# Side-chain swaps in a minibinder against a response regulator receiver domain

The target was the receiver domain of a response regulator from Terriglobia. Its site comprised a largely hydrophobic helix face, the neighbouring strand and loops, and a pair of helical arginines.

Target sequence: MAKLLLAEDDEFSRDMLVRRLERSGYETLAAPDGREAWRLARLHRPDLILMDLDMPVMDGRTAIRKLKSDPLTSPIPIIVLTAHTSVEDVAGAVGAGCQAYEAKPIVFRRLLERIEGLLQAVRPE

Starting binder, 91 residues: SEEEDAEAAAMTPPELRAEIAELEGKLEEIAEPLQPVLDAIFATHRAGNSPRHQKILEKLLDDLEILANAFSKVHTRIRRLRKALKKAEQQ

In silico complex, binder last:
């Protein structure tokens, strides 16, 4: 069973998405901000991270940089989930080494396809 | 804007809900072409970093700018209408 980490500051959105991901067969950890996302990623070593950019305490941009600079967590694929689609944010995610960028509102079936594709690429066996 | 806020404040809850629903449809229409551009940007980056890949990326980022600006305007309008709806329903 693949383990996901979802970083999203809105409690209701976070809870709803966690429930949908779990119904799809994933174990899902949730973080309300980038600092907790970084901490949980190091501790639990999820197979994939879903990261919103706008979060309190530590935003997703900073969290991505920390995750991708740390050898322990840098191999973990990151999908950015956000309503912010500026060229600066997208280019920044590309440059930081994220794997995909999904614009909100989320089309859940498409998100699942993205997750499955990235998990297969990391787990070729 | 103050003009957009004033217009929203003059709308009834049914009017606000109808406009939000219409704009949500427009947001989905913009998101449909937006996501393939995002996907193409990441795929092109994974394929390489040659001058040809950089030229393709530059064109994709130009396309993204147009679509992202349109998306942001609709998204901002929806957010303002939802704020007005919340206020109107509290009265």
């Amino acid at each position: 069973m693949a383990k996901l980490l979802l970083a999203e500051d809105d409690e209701f959105s976070r809870d709803m998405l966690v429930r949908r991901l779990e119904r799809s067969g994933y174990e899902t950890l949730a973080a309300p901000d980038g600092r907790e996302a970084w901490r949980l990623a190091r501790l639990h070593r999820p197979d994939l991270i879903l990261m919103d950019l706008d979060m309190p305490v530590m935003d997703g941009r900073t969290a991505i940089r920390k995750l991708k600079s740390d050898p322990l967590t840098s191999p973990i694929p990151i999908i950015v989930l956000t309503a912010h689609t500026s060229v600066e944010d997208v280019a920044g995610a590309v440059g930081a080494g994220c794997q995909a960028y999904e614009a909100k509102p989320i089309v859940f079936r498409r998100l699942l396809e993205r997750i499955e594709g990235l998990l297969q690429a990391v787990r070729p066996e | 804007s103050e003009e957009e806020d004033a217009e929203a404040a003059a709308m009834t809850p049914p009017e606000l809900r109808a406009e939000i629903a219409e704009l949500e449809g427009k947001l989905e229409e913009i998101a449909e072409p937006l996501q393939p551009v995002l996907d193409a940007i990441f795929a092109t980056h994974r394929a390489g970093n040659s001058p040809r890949h950089q030229k393709i990326l530059e064109k994709l980022l130009d396309d993204l700018e147009i679509l992202a600006n349109a998306f942001s305007k609709v998204h901002t309008r929806i957010r303002r209408l939802r704020k007005a709806l919340k206020k109107a329903e509290q009265q």

All structures and binding effects here are computed, presumably sensible estimates rather than measurements.

The binder's helix 2 lay against the target's Val90, Val94 and the strand around Tyr101, while helix 3 covered the target's Thr85 and Val87. Each trial swapped binder residues in the best design so far, the incumbent.

## The arginine flank and the periphery

Trial 1 made D39W, and computed binding went down sharply. Asp39, on binder helix 2, had formed a salt bridge with the target's Arg114, despite lying near its Glu102. Tryptophan removed the charge and added bulk, either of which could explain why the variant had no reliable placement.

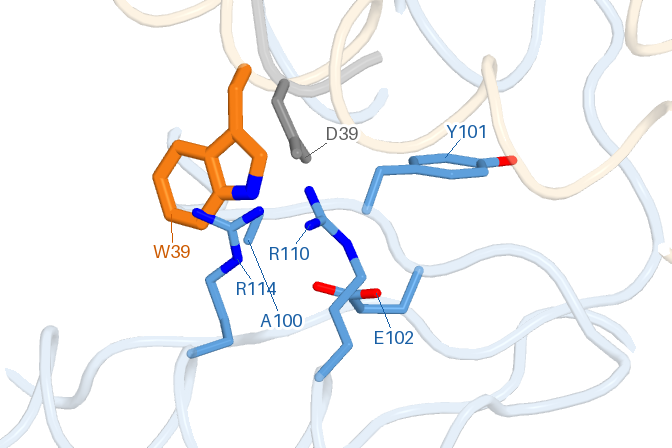
D39W overlaid on the earlier pose, with the old side chain gray, the new one orange, and target residues including Glu102 and Arg114 blue. The close-ups each come from a single predicted structure, whose polar contacts are dashed; some don't hold up in repeat predictions, and the text doesn't count them.

Trial 2, T76S, scored level with the incumbent, which stayed. Neither threonine nor serine made lasting contact from this helix 3 position, so the lost methyl group probably had little to contribute.

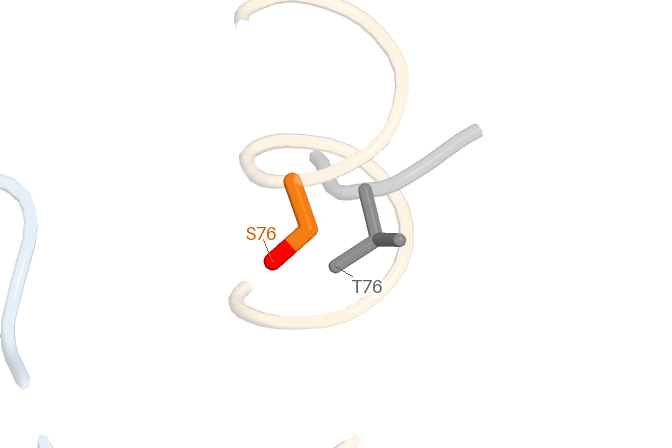
T76S, with no target residue near enough to draw.

Trial 3 paired D39L with E65D and scored far below the incumbent. Leucine could not replace the salt bridge to target Arg114, and aspartate shortened a side chain that had rested on target Val87. No dependable complex emerged, and the two effects could not be separated.

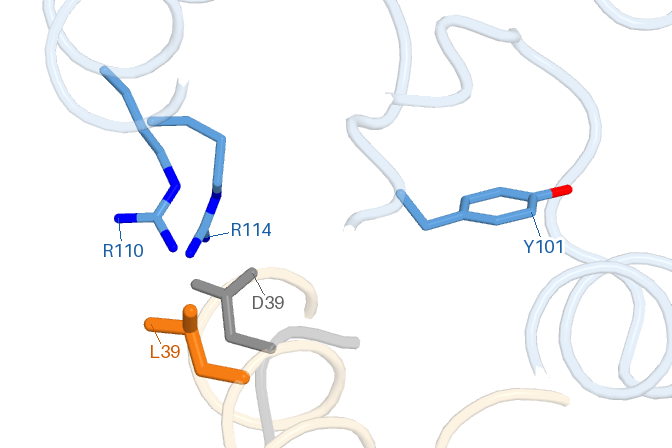
D39L overlaid on the earlier pose, beside target Tyr101, Arg110 and Arg114.

## The hydrophobic face

Trial 4 combined F42I and L61T, and the predicted effect was strongly negative. The binder's Phe42 had spanned the target's helix and strand, from Ala93 and Val94 across to Tyr101, while Leu61 on helix 3 met target Val87. Both replacements were smaller and beta-branched, plausibly costing packing and helix stability, though the variant's binding mode was unresolved.

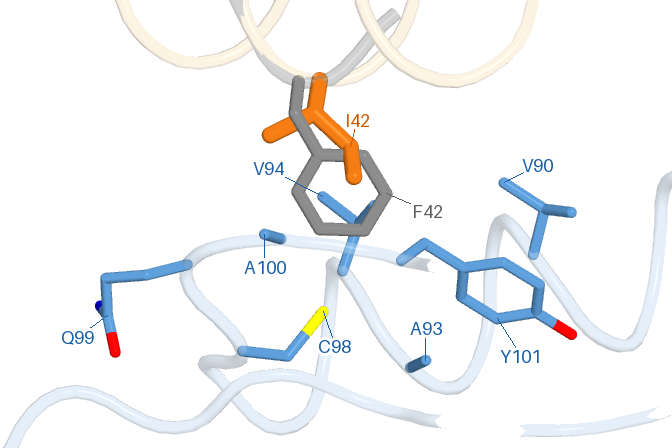
F42I among target residues including Ala93, Val94, Cys98 and Tyr101.

In trial 5, D39Y with I41F underperformed badly in silico. Tyrosine removed the acid facing target Arg114, and phenylalanine may have crowded the spot where the binder's Ile41 had met target Val90. The modelled arrangement was too uncertain to check either idea.

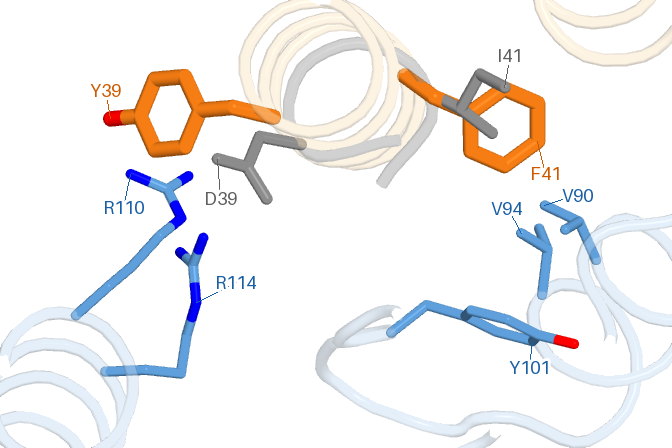
D39Y and I41F overlaid on the earlier pose, near target Val90, Val94 and Arg114.

Trial 6 introduced L27N and L64F, and predicted binding was weaker. The binder's Asn27 gave up leucine's contact with target Pro105, while Phe64 kept target Val87 and Val90 and reached Thr85. The binder's His45 gained a hydrogen bond to the target's Val94 backbone, but binder Leu34 and Ala68 lost Thr85, and binder Phe71 lost Pro105. The larger ring may have displaced its neighbours.

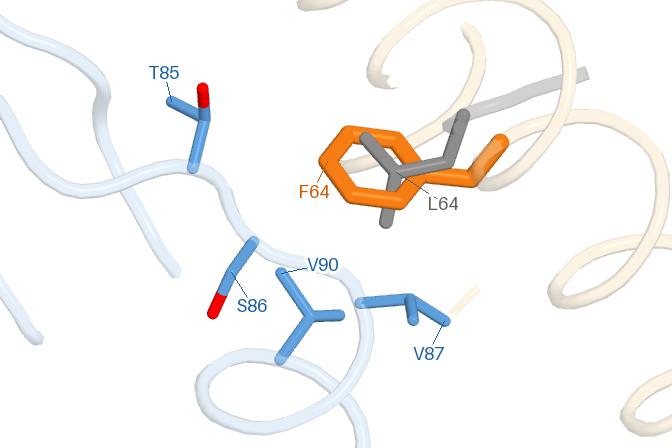
L64F beside target Thr85, Ser86, Val87 and Val90.

## The loops facing helix 3

Trial 7, F71H, outperformed the incumbent in silico and replaced it. Phenylalanine had leaned on the target's Pro105, whereas histidine lay against its Ala83 and hydrogen-bonded to its Lys104 backbone. Loops often leave backbone groups exposed, so a ring able to bond with them probably suited this spot better than a purely nonpolar one.

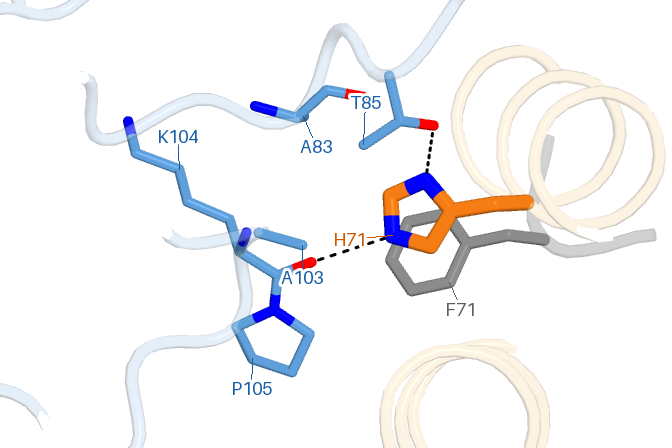
F71H with target residues including Ala83, Lys104 and Pro105.

Trial 8 made L64I and R79Y, leaving computed binding about unchanged and the incumbent in place. The binder's Ile64 only grazed target Val87 and lost Val90, and position 79 had no persistent contact before or after. Gains elsewhere may have compensated: binder Leu61 reached Val90, and binder His45 and Ala68 formed hydrogen bonds with target Val94 and Thr85, respectively.

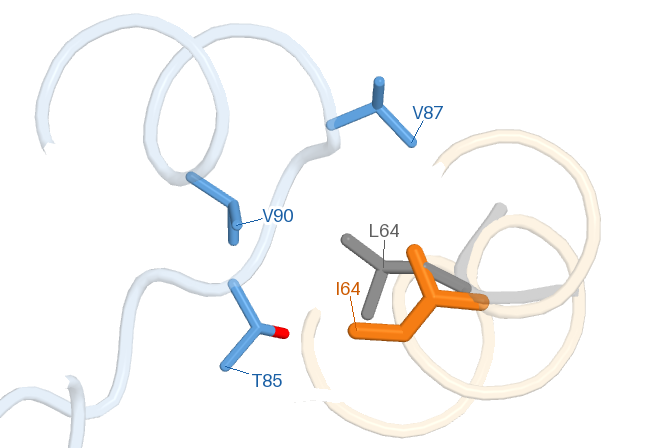
L64I near target Thr85, Val87 and Val90.

## The strand edge

With Q35D and E65M in trial 9, predicted binding was much weaker. The binder's Gln35 had hydrogen-bonded to the backbone of target Tyr101 and Ala103. Aspartate, shorter and lacking an amide donor, lost those bonds and put negative charge near target Glu102, although it gained a salt bridge to Arg110. The binder's Met65 still met target Val87, making position 35 the likelier cause.

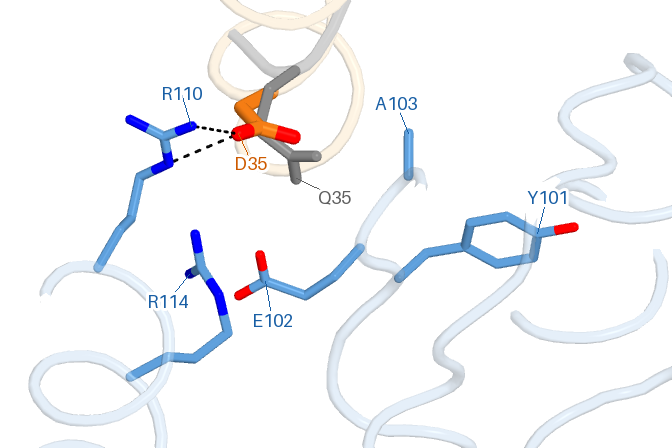
Q35D facing target Tyr101, Glu102, Ala103 and Arg110.

## Around the target's Val87 and Thr85

Trial 10 brought L27M and L61F, and computed binding went up, so both were carried forward. The binder's Leu61 had only brushed target Val87 in the incumbent, but phenylalanine covered Val87, Val90 and Ala91. The binder's Met27 traded leucine's packing on target Pro105 for light contact with Lys104 and Pro105. Fuller burial of the hydrophobic patch seemed the better explanation, though neither swap was tested alone.

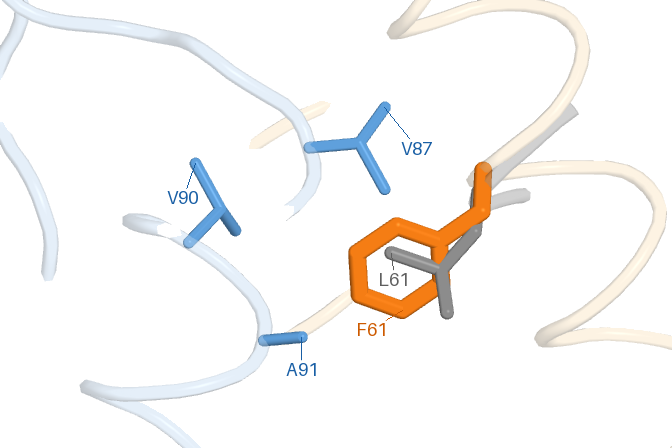
L61F against target Val87, Val90 and Ala91.

Trial 11, A68G with S72E, scored above the incumbent and took its place. The binder's Ser72 had lacked a regular partner, whereas glutamate reached target His84, packing and hydrogen-bonding there, and bonded to the backbone of Thr85 and Ser86, despite the target's nearby Asp89. At binder position 68, packing on Thr85 gave way to a backbone hydrogen bond. Together, the swaps apparently gave a closer polar fit to this loop.

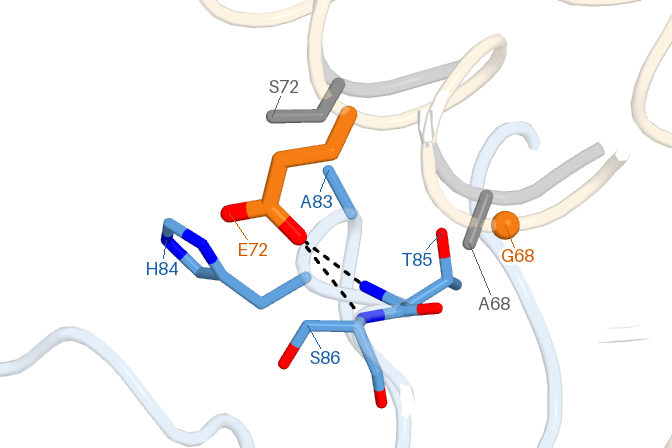
S72E and A68G along target Ala83, His84, Thr85 and Ser86.

Trial 12 tested E65D alone, with a neutral predicted effect, and it was not kept. Aspartate preserved the contact with target Val87, although binder Glu72 lost its bond to target Ser86. This pointed to D39L as the main problem in trial 3, albeit in a different background.

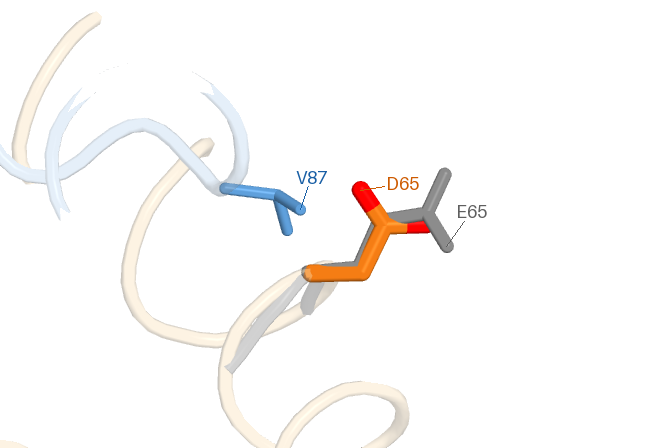
E65D next to target Val87.

## Across the strand and the loops

Trial 13 combined L34G and D39Q, and computed binding fell steeply. Glycine erased the binder's Leu34 contact with target Thr85 and may have loosened helix 2. Glutamine still touched target Arg114, but without a salt bridge. The binder's His71 and Glu72 also lost bonds to target Thr85 and Ser86, respectively, and a new bridge from binder Glu32 to target Arg110 did not make up the difference.

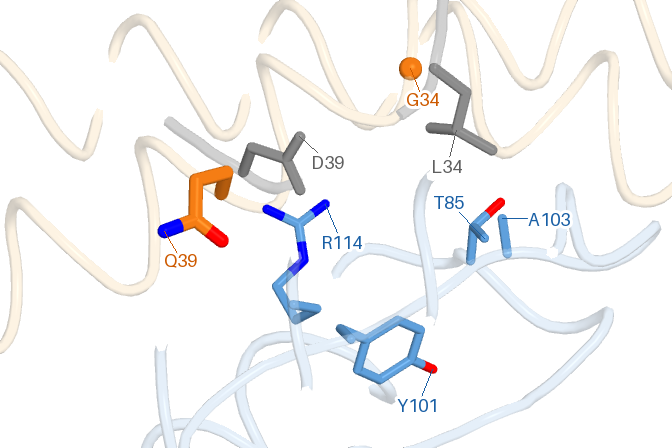
D39Q and L34G with target Thr85, Tyr101, Ala103 and Arg114.

For I41V and E72A in trial 14, the predicted effect was negative. The binder's Ala72 only skimmed target Ala83 and Thr85, with none of glutamate's hydrogen bonds. The binder's Val41 lost target Val90 and scarcely reached Val94. Either shortening could have contributed.

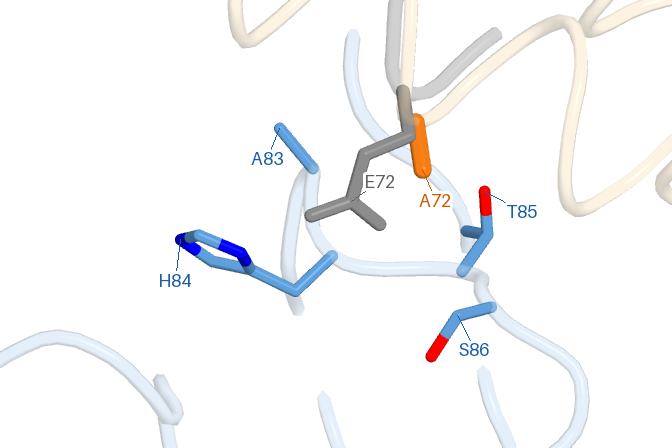
E72A beside the target loop from Ala83 to Ser86.

Trial 15, Q35E with H45N, underperformed in silico. The binder's Asn45 kept histidine's contact with target Val94. Its Glu35 still lay against target Arg110, but lost the backbone bonds to Tyr101 and Ala103 and brought a like charge near Glu102. Since glutamate matches glutamine in length, reach alone seemed insufficient without the amide.

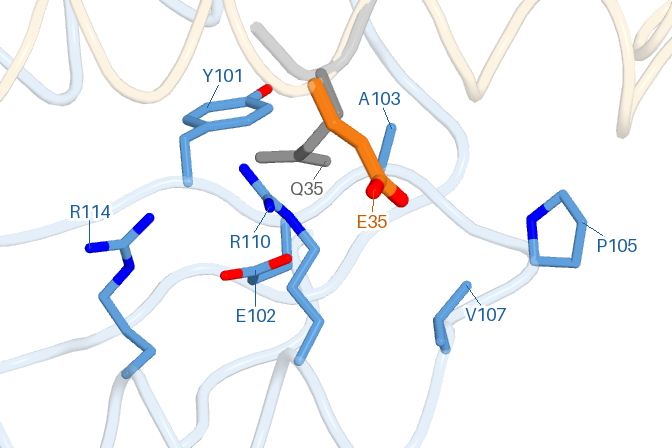
Q35E near target Tyr101, Glu102, Ala103 and Arg110.

Trial 16 made L38A and H71A, and the variant scored far below the incumbent. The binder's Leu38 had sat against target Val90 and Tyr101, but alanine hardly reached Tyr101. The binder's His71, by then bonded to target Thr85 and the backbone of Ala83 and Lys104, gave way to a residue with no stable contact. Binder Met27 and Arg46 also lost target Pro105 and Gln99, suggesting a wider loosening.

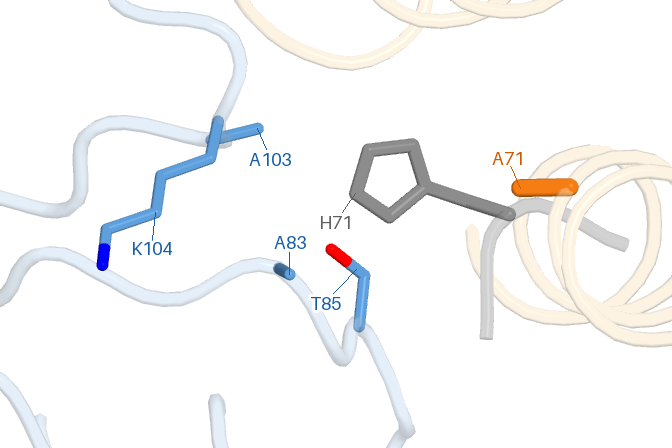
H71A with target Ala83, Thr85, Ala103 and Lys104.

Trial 17, E72Q, left predicted binding essentially the same, and the incumbent stayed. Glutamine kept the hydrogen bonds to target His84 and the Thr85 backbone, while shedding the His84 packing, the Ser86 bond and the like-charge approach to target Asp89. Reach and hydrogen bonding therefore seemed to matter more here than charge.

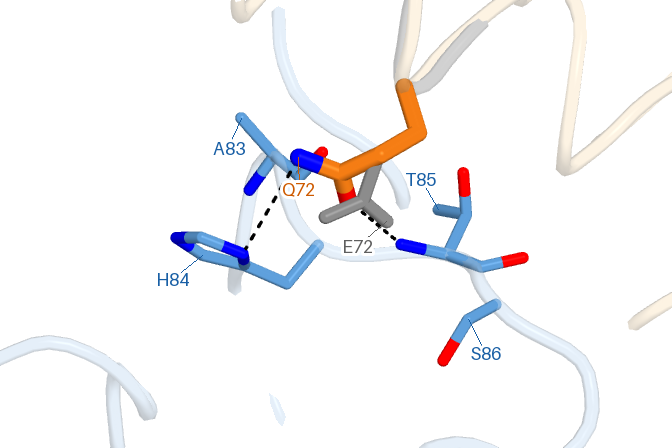
E72Q beside target Ala83, His84, Thr85 and Ser86.

## The whole interface

The best design came from trial 11. It carried L27M, L61F, A68G, F71H and S72E and scored far above the start. Its confidently modelled interface also included a salt bridge from the binder's unchanged Arg79 to target Asp54.

Final sequence: SEEEDAEAAAMTPPELRAEIAELEGKMEEIAEPLQPVLDAIFATHRAGNSPRHQKILEKLFDDLEILGNAHEKVHTRIRRLRKALKKAEQQ

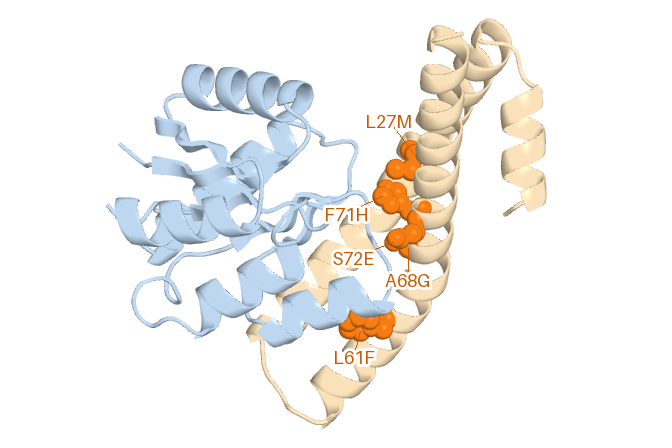
The final complex, with the target pale blue, the binder pale orange, and side chains that differ from the start as orange spheres.

On binder helix 2, the predictions favored an amide at position 35 for the target's backbone, aspartate at 39 facing target Arg114, and substantial hydrophobic side chains at 34, 38, 41 and 42. On helix 3, they favored an aromatic ring at 61 over the valine patch, histidine at 71, and a long hydrogen-bonding side chain at 72 alongside glycine at 68. Many of these preferences rested on paired swaps, whereas the gain from histidine was isolated. Positions 65 and 76 tolerated conservative changes. The predictions argued against an acid at 35, an uncharged or bulky residue at 39, and trimming the side chains that covered the hydrophobic face or bonded to the loops.